# Substitutions in a nanobody against Glycine cleavage system H protein

Target, Glycine cleavage system H protein from Bdelloidea: MSFIFPLRHCSRLLLLNNQIPRFFSVSSAVLQNTSTSDFERYYTKKHEWLNIIDKNSNEVRIGISDYAQQALGEVVYCELPTIGTKYKKSDSFATLESVKAVSDCYMPIDGEITEINEKLKEEASLINKSPYEQGWLAQAKVDDKNIKDIEKSLMNEKQYQQYIKGELDNEKAT

Starting nanobody, numbered sequentially along the chain: EVQLVESGGGVVQPGGSLRLSCVASRIDFSDSSFAWYRQTPGNQRDWLATIARSGDTYYADSVKGRFTVSRDNAKNTVYLQMNSLRPEDTALYYCRDSVELYWGQGTLVTVSS

Predicted structure:
Amino acid sequence: MSFIFPLRHCSRLLLLNNQIPRFFSVSSAVLQNTSTSDFERYYTKKHEWLNIIDKNSNEVRIGISDYAQQALGEVVYCELPTIGTKYKKSDSFATLESVKAVSDCYMPIDGEITEINEKLKEEASLINKSPYEQGWLAQAKVDDKNIKDIEKSLMNEKQYQQYIKGELDNEKAT
Amino acid sequence: EVQLVESGGGVVQPGGSLRLSCVASRIDFSDSSFAWYRQTPGNQRDWLATIARSGDTYYADSVKGRFTVSRDNAKNTVYLQMNSLRPEDTALYYCRDSVELYWGQGTLVTVSS
Repeated sequence: MSFIFPLRHCSRLLLLNNQIPRFFSVSSAVLQNTSTSDFERYYTKKHEWLNIIDKNSNEVRIGISDYAQQALGEVVYCELPTIGTKYKKSDSFATLESVKAVSDCYMPIDGEITEINEKLKEEASLINKSPYEQGWLAQAKVDDKNIKDIEKSLMNEKQYQQYIKGELDNEKAT
Repeated sequence: EVQLVESGGGVVQPGGSLRLSCVASRIDFSDSSFAWYRQTPGNQRDWLATIARSGDTYYADSVKGRFTVSRDNAKNTVYLQMNSLRPEDTALYYCRDSVELYWGQGTLVTVSS
């Protein structure tokens, strides 16, 4: 999601300050990680998240972070990938249209799409309302060696929170 | 708790056909998507096919043109029709709910001459 949230709107930085206290909340992280999954969530620098949903099949779910959905605004339409399509890391696999902007989503890792969230065709705003639960975009199968190396190529929750804080400071500089 | 029961596995000769069934219970079947996977010993479960709640179907390259997934919402059943079977299709076949991610227990398919 690099440049998905252009800096031309300084008021967006002010809105993003409201997101930072929420991301520092332990209860938000606990709600995302405690009830049904032993797996951590990982993030790209472009604000996609990845969650390993099944180690038996090496499958992941992919979406955009709460930070990204707040900055993007209300999503009104999404173009989801076709199931069975293979993508390389950093390929665009989905496009989100909000009331503010149109943004591409990029594959966090090489993968083959095995499922899409069809409910987004009826209610795209689930991406805003529930970015980590009901608002997932696609599910993909990932090669075993790539799933084992995920921590080397993607950020965990703590690293991502530090990254967003640093990015907001750098956006003021740049 | 969602329950998925696969059946219809067995022994078949190369080039033969077999139809697997997956009966789902304790789930809103018509609002759910389902997928078929297979697993050989020591390996991960491989995705084969997905059938959406809309009835749209999708296939992995390895089975496209040979396998057909279908659903009967009145019977809460998902089917996998397997044609032109090959020895490398020998595996334990699983049905999974793609929305809630529940697994069945699997049914064994053996393709051997």

All structures and binding outcomes here were computed, and none was measured.

## L101Q

The binder was modified through L101Q, and its predicted affinity fell sharply. L101, in CDR3, had rested against the target's I53, whereas the glutamine design could not be placed reliably. A polar amide was probably a poor partner for that hydrophobic side chain.

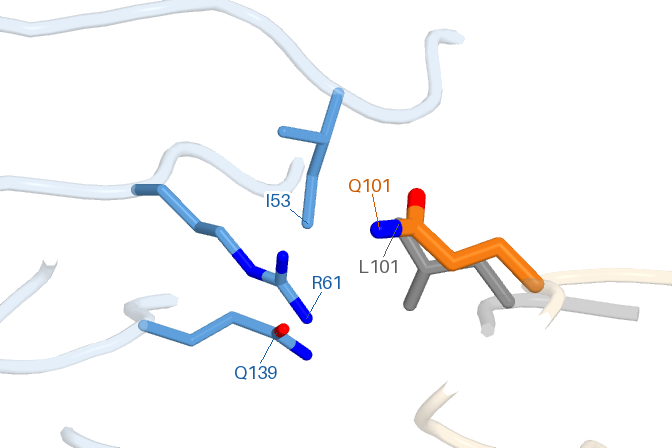
L101Q overlaid on the earlier pose near target I53, R61 and Q139, with the old side chain gray, the new one orange and target residues blue. The close-ups each come from a single predicted structure, whose polar contacts are dashed; a bond that most other predictions lack is treated as absent in the text.

## R96N

The R96N design, set against the starting nanobody, was a far weaker binder in the model. R96, in CDR3, had formed salt bridges with the target's D54 and E59. Short, neutral asparagine cannot reproduce that pairing, which likely explains why no dependable binding position emerged.

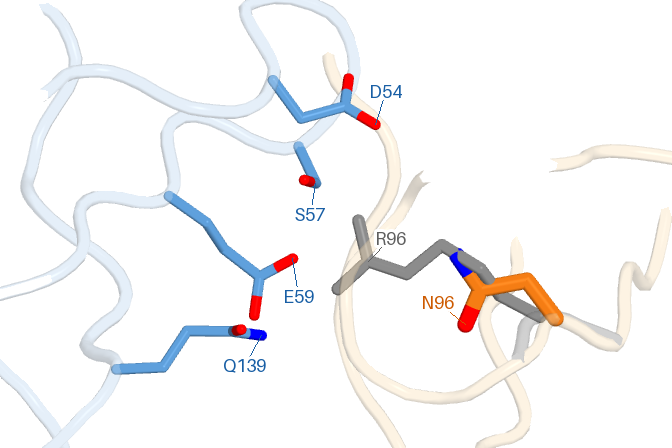
R96N overlaid on the earlier pose near target D54 and E59.

## A52S

With A52S, predicted recognition of the target improved, and the substitution was kept. Both alanine and serine at this CDR2 position only grazed the target's E118. A small hydroxyl is compatible with an acidic neighbour, but the contacts did not explain the gain.

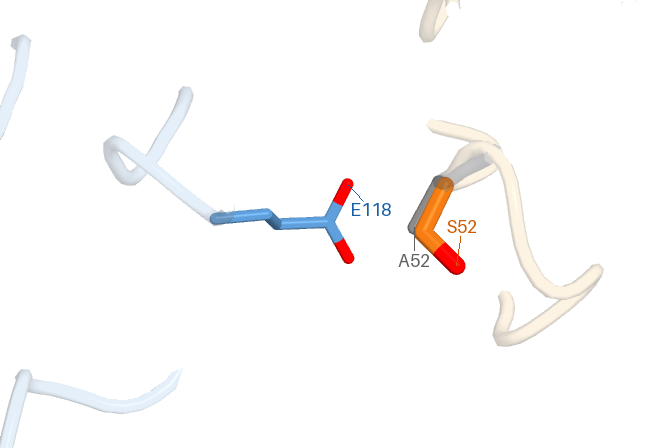
A52S beside target E118, with the old binder overlaid on the new pose.

## R96L and E100D

In terms of predicted binding, R96L with E100D was a large step backward from the best design so far. Leucine gave up the salt bridges to the target's D54 and E59 and found no lasting contact. CDR3 position 100 had no stable partner with either acid, so the missing arginine was the likelier cause.

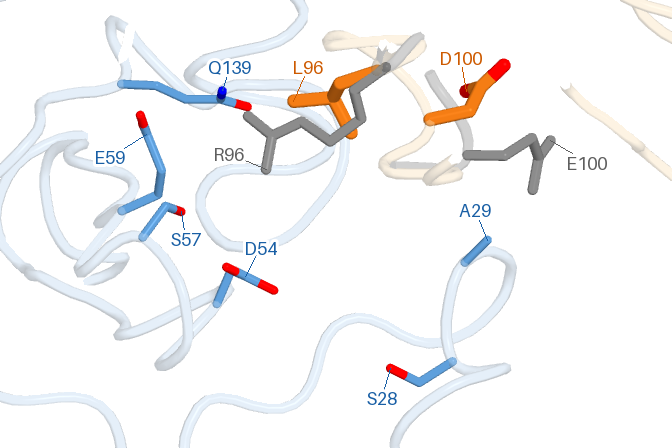
R96L and E100D, with target D54, S57 and E59.

## R53K and R96N

When R53K and R96N were introduced together, modelled affinity dropped steeply, and the binder's placement became uncertain. R53, in CDR2, had lain against the target's E118 and paired with its E122. Lysine retained the charge, but its effect could not be judged, because R96N had already been very damaging alone.

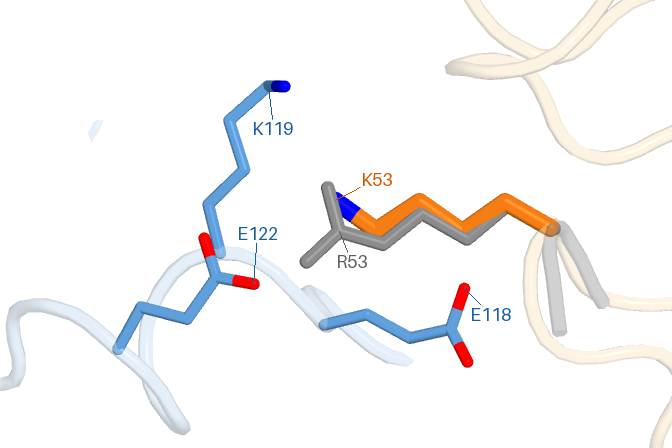
R53K overlaid on the earlier pose near target E118, K119 and E122.

## S52Y and S98R

The design carrying S52Y and S98R was predicted to bind much more weakly than the best design so far, and had no reliable pose. S52 had skimmed the target's E118, while S98, in CDR3, had touched its E115 and made a backbone hydrogen bond to its R61. Either bulky replacement might have crowded the interface.

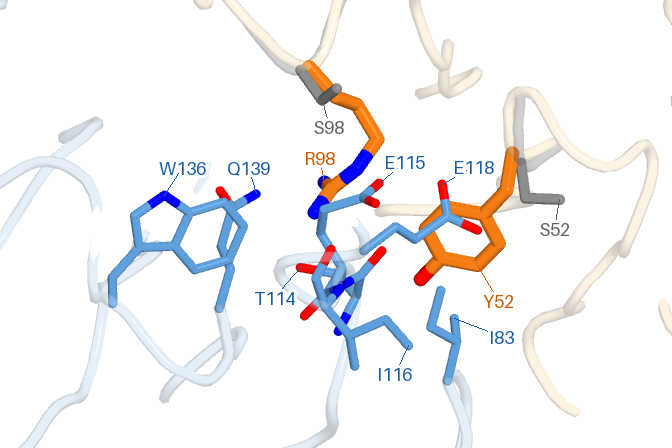
S52Y and S98R overlaid on the earlier pose near target E115, I116 and E118.

## R96Y

Once R96Y was made, computed recognition deteriorated severely, leaving no trustworthy pose. Tyrosine is large and can donate a hydrogen bond, but it lacks the charge that had paired with the target's D54 and E59. Size and polarity were apparently not enough.

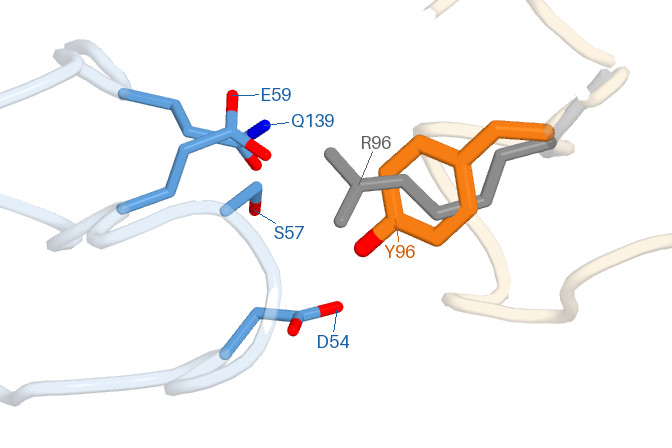
R96Y overlaid on the earlier pose near target D54 and E59.

## R53T and V99E

For predicted binding, R53T with V99E was an improvement over the best design so far, and both joined S52 in later designs. T53 gave up the salt bridge to the target's E122 but stayed against its E118, adding hydrogen bonds to it through backbone and side chain. In CDR3, V99 had lacked a steady partner, whereas E99 formed a salt bridge with the target's K119. Either substitution, or both, could have supplied the gain.

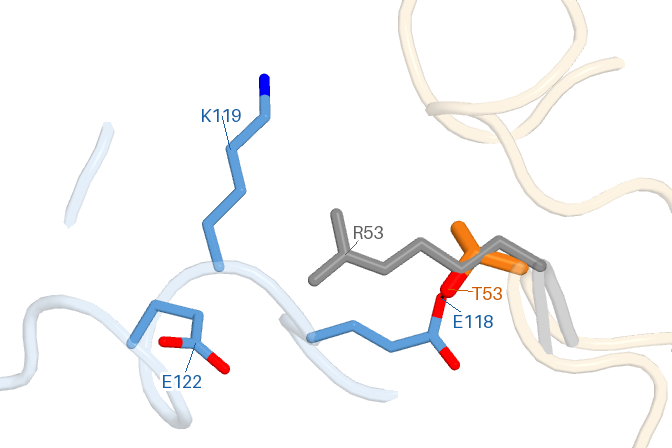
R53T with target E118, K119 and E122.

## Y58F and R96Q

Y58F and R96Q were applied together, and expected affinity fell heavily, with no convincing pose. Y58, in CDR2, had leaned on the target's T82 and I83, and phenylalanine kept the ring for such packing. Glutamine removed the charge facing the target's D54 and E59, the more probable cause given the earlier results at binder position 96.

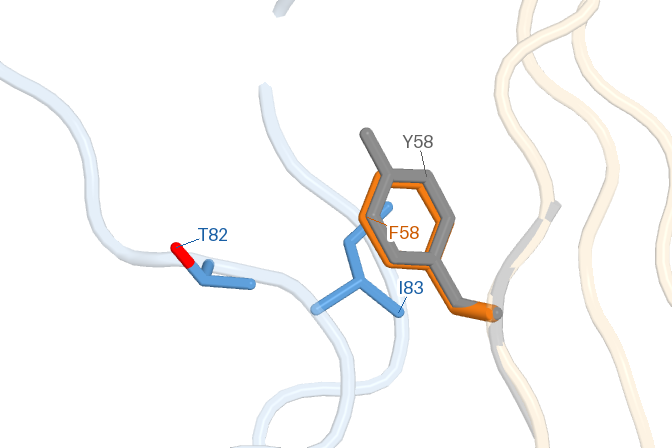
Y58F overlaid on the earlier pose near target T82 and I83.

## D31T, S52H and L101H

Compared with the best design so far, the D31T, S52H and L101H design was a far weaker predicted binder and could not be positioned with confidence. D31, in CDR1, and S52 had only brushed the target's K119 and E118, respectively, while L101 had nestled against its I53 and R61. Losing leucine to a more polar residue echoed L101Q, although the other substitutions may have contributed.

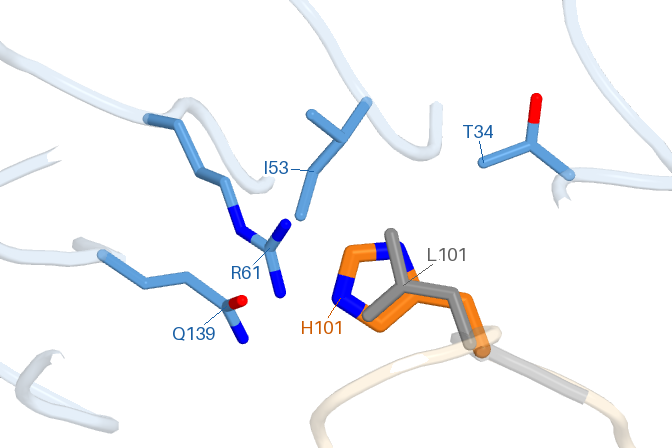
L101H overlaid on the earlier pose near target I53, R61 and Q139.

## R96Y and E100L

With R96Y and E100L in place, modelled recognition worsened greatly, and the pose was again unresolved. E100 had held no persistent contact, whereas R96 had bridged to the target's D54 and E59. The leucine evidently did not offset the harm already seen with R96Y.

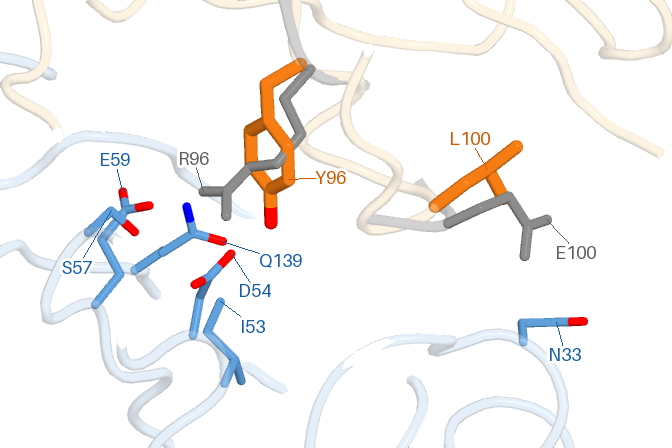
R96Y and E100L overlaid on the earlier pose near target I53, D54 and E59.

## D31S, S32N and E100Y

In computed binding, D31S, S32N and E100Y together were an advance on the best design so far, and all were carried forward. CDR1 position 31 lost its faint touch on the target's K119, and binder positions 32 and 100 had no steady partner before or after. Removing negative charge near a rather acidic surface may have helped, but the contacts offered no explanation.

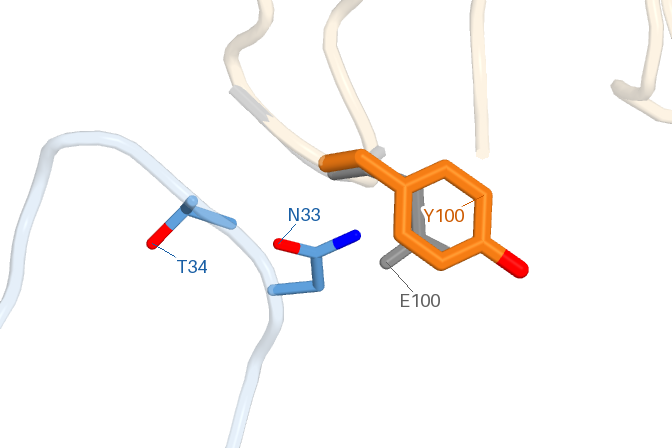
E100Y with target N33 and T34.

## S33G, T53Y and L101P

The binder received S33G, T53Y and L101P, and its predicted affinity declined steeply as the pose shifted. Glycine removed the hydrogen bond from CDR1 to the target's E115. Y53 still touched the target's E118 but lost the backbone hydrogen bond, and P101 lay against the target's D54 instead of I53 and R61.

The binder's T50 also let go of target I83 and T114, and its S98 backbone left target R61. New hydrogen bonds, from binder S98 to target E115 and Q139 and from the binder's E99 backbone to target R61, apparently did not compensate.

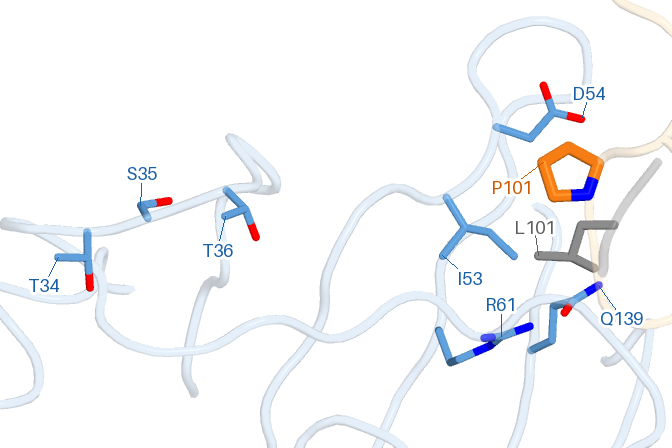
L101P with target I53, D54 and R61.

## T53Y

The design with T53Y alone was also a much weaker predicted binder than the best design so far. Tyrosine kept contact with the target's E118 but lost the backbone hydrogen bond, and the target's E115 bonded to binder S98 instead of S33. The rigid ring probably disturbed the local fit, and this substitution could account for much of the preceding loss.

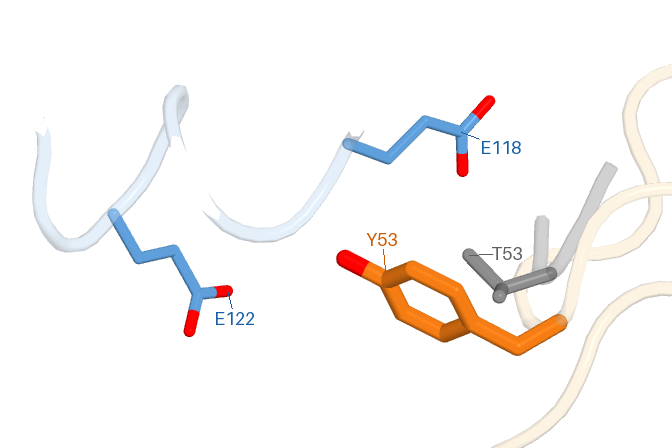
T53Y with target E118 and E122.

## Y100F and L101R

After Y100F and L101R, expected recognition deteriorated. Binder position 100 remained without a stable partner. R101 still reached the target's I53 but brought positive charge close to its R61, a likely source of repulsion. Elsewhere, the binder's D46 lost its salt bridge with the target's K141.

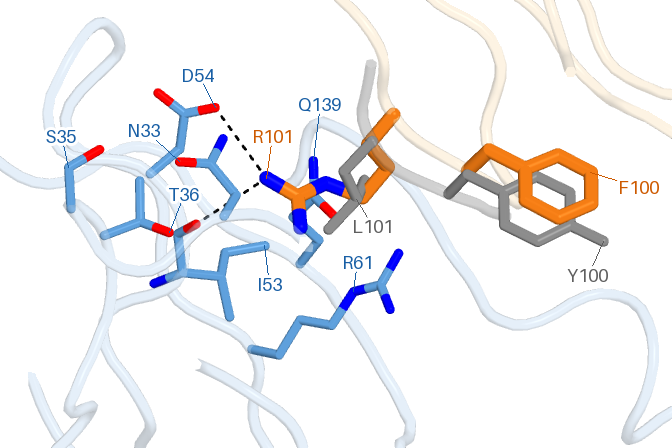
Y100F and L101R, with target I53, D54 and R61.

## S52T, L101F and Y102N

In terms of modelled binding, S52T, L101F and Y102N were a step backward from the best design so far. T52 sat more fully against the target's E118, and F101 added the target's Q139 to the I53 and R61 contacts. However, N102, in CDR3, lost tyrosine's contact with the target's N33, and binder R96 lost its salt bridge to target D54. Those losses may have outweighed the added packing.

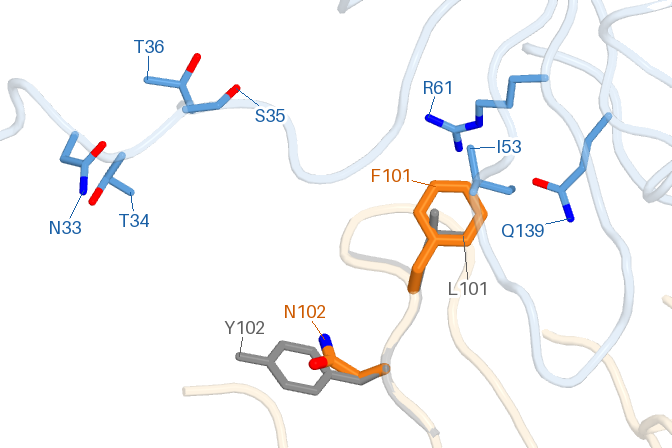
L101F and Y102N, with target N33, I53, R61 and Q139.

## The best design and what the target favors

The best design carried D31S, S32N, A52S, R53T, V99E and E100Y. It was predicted to bind far better than the starting nanobody, with a confidently modelled interface.

Final sequence: EVQLVESGGGVVQPGGSLRLSCVASRIDFSSNSFAWYRQTPGNQRDWLATISTSGDTYYADSVKGRFTVSRDNAKNTVYLQMNSLRPEDTALYYCRDSEYLYWGQGTLVTVSS

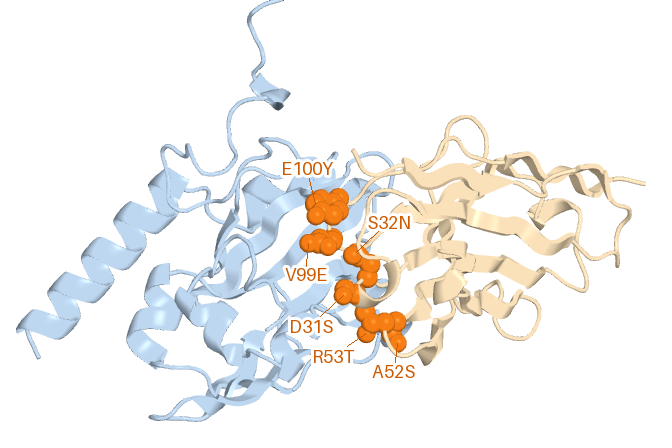
The whole final complex, with the target pale blue, the binder pale orange and side chains differing from the start as orange spheres.

The predictions most clearly favored arginine at binder position 96, facing the target's D54 and E59, since every neutral replacement tried came with a large loss. They favored leucine at binder position 101, against target I53 and R61. Near target E118 they preferred serine at binder position 52 and threonine at 53, the latter introduced alongside a glutamate at 99 that paired with target K119.

Unchanged residues supplied much of the remaining modelled interface. The binder's W47, T50 and Y58 covered the surface around target I83, while its Y37, R45 and W103 met the stretch from target D54 to E59. Binder S33 and S98 engaged target E115, and binder D46 and D61 paired with target K141 and K86, respectively.

The predictions argued against removing the charge at binder position 96, placing tyrosine at 53 or putting glutamine at 101. Less certainly, because the substitutions came in combinations, they disfavored positive charge beside target R61 and bulky side chains at binder positions 52 and 98.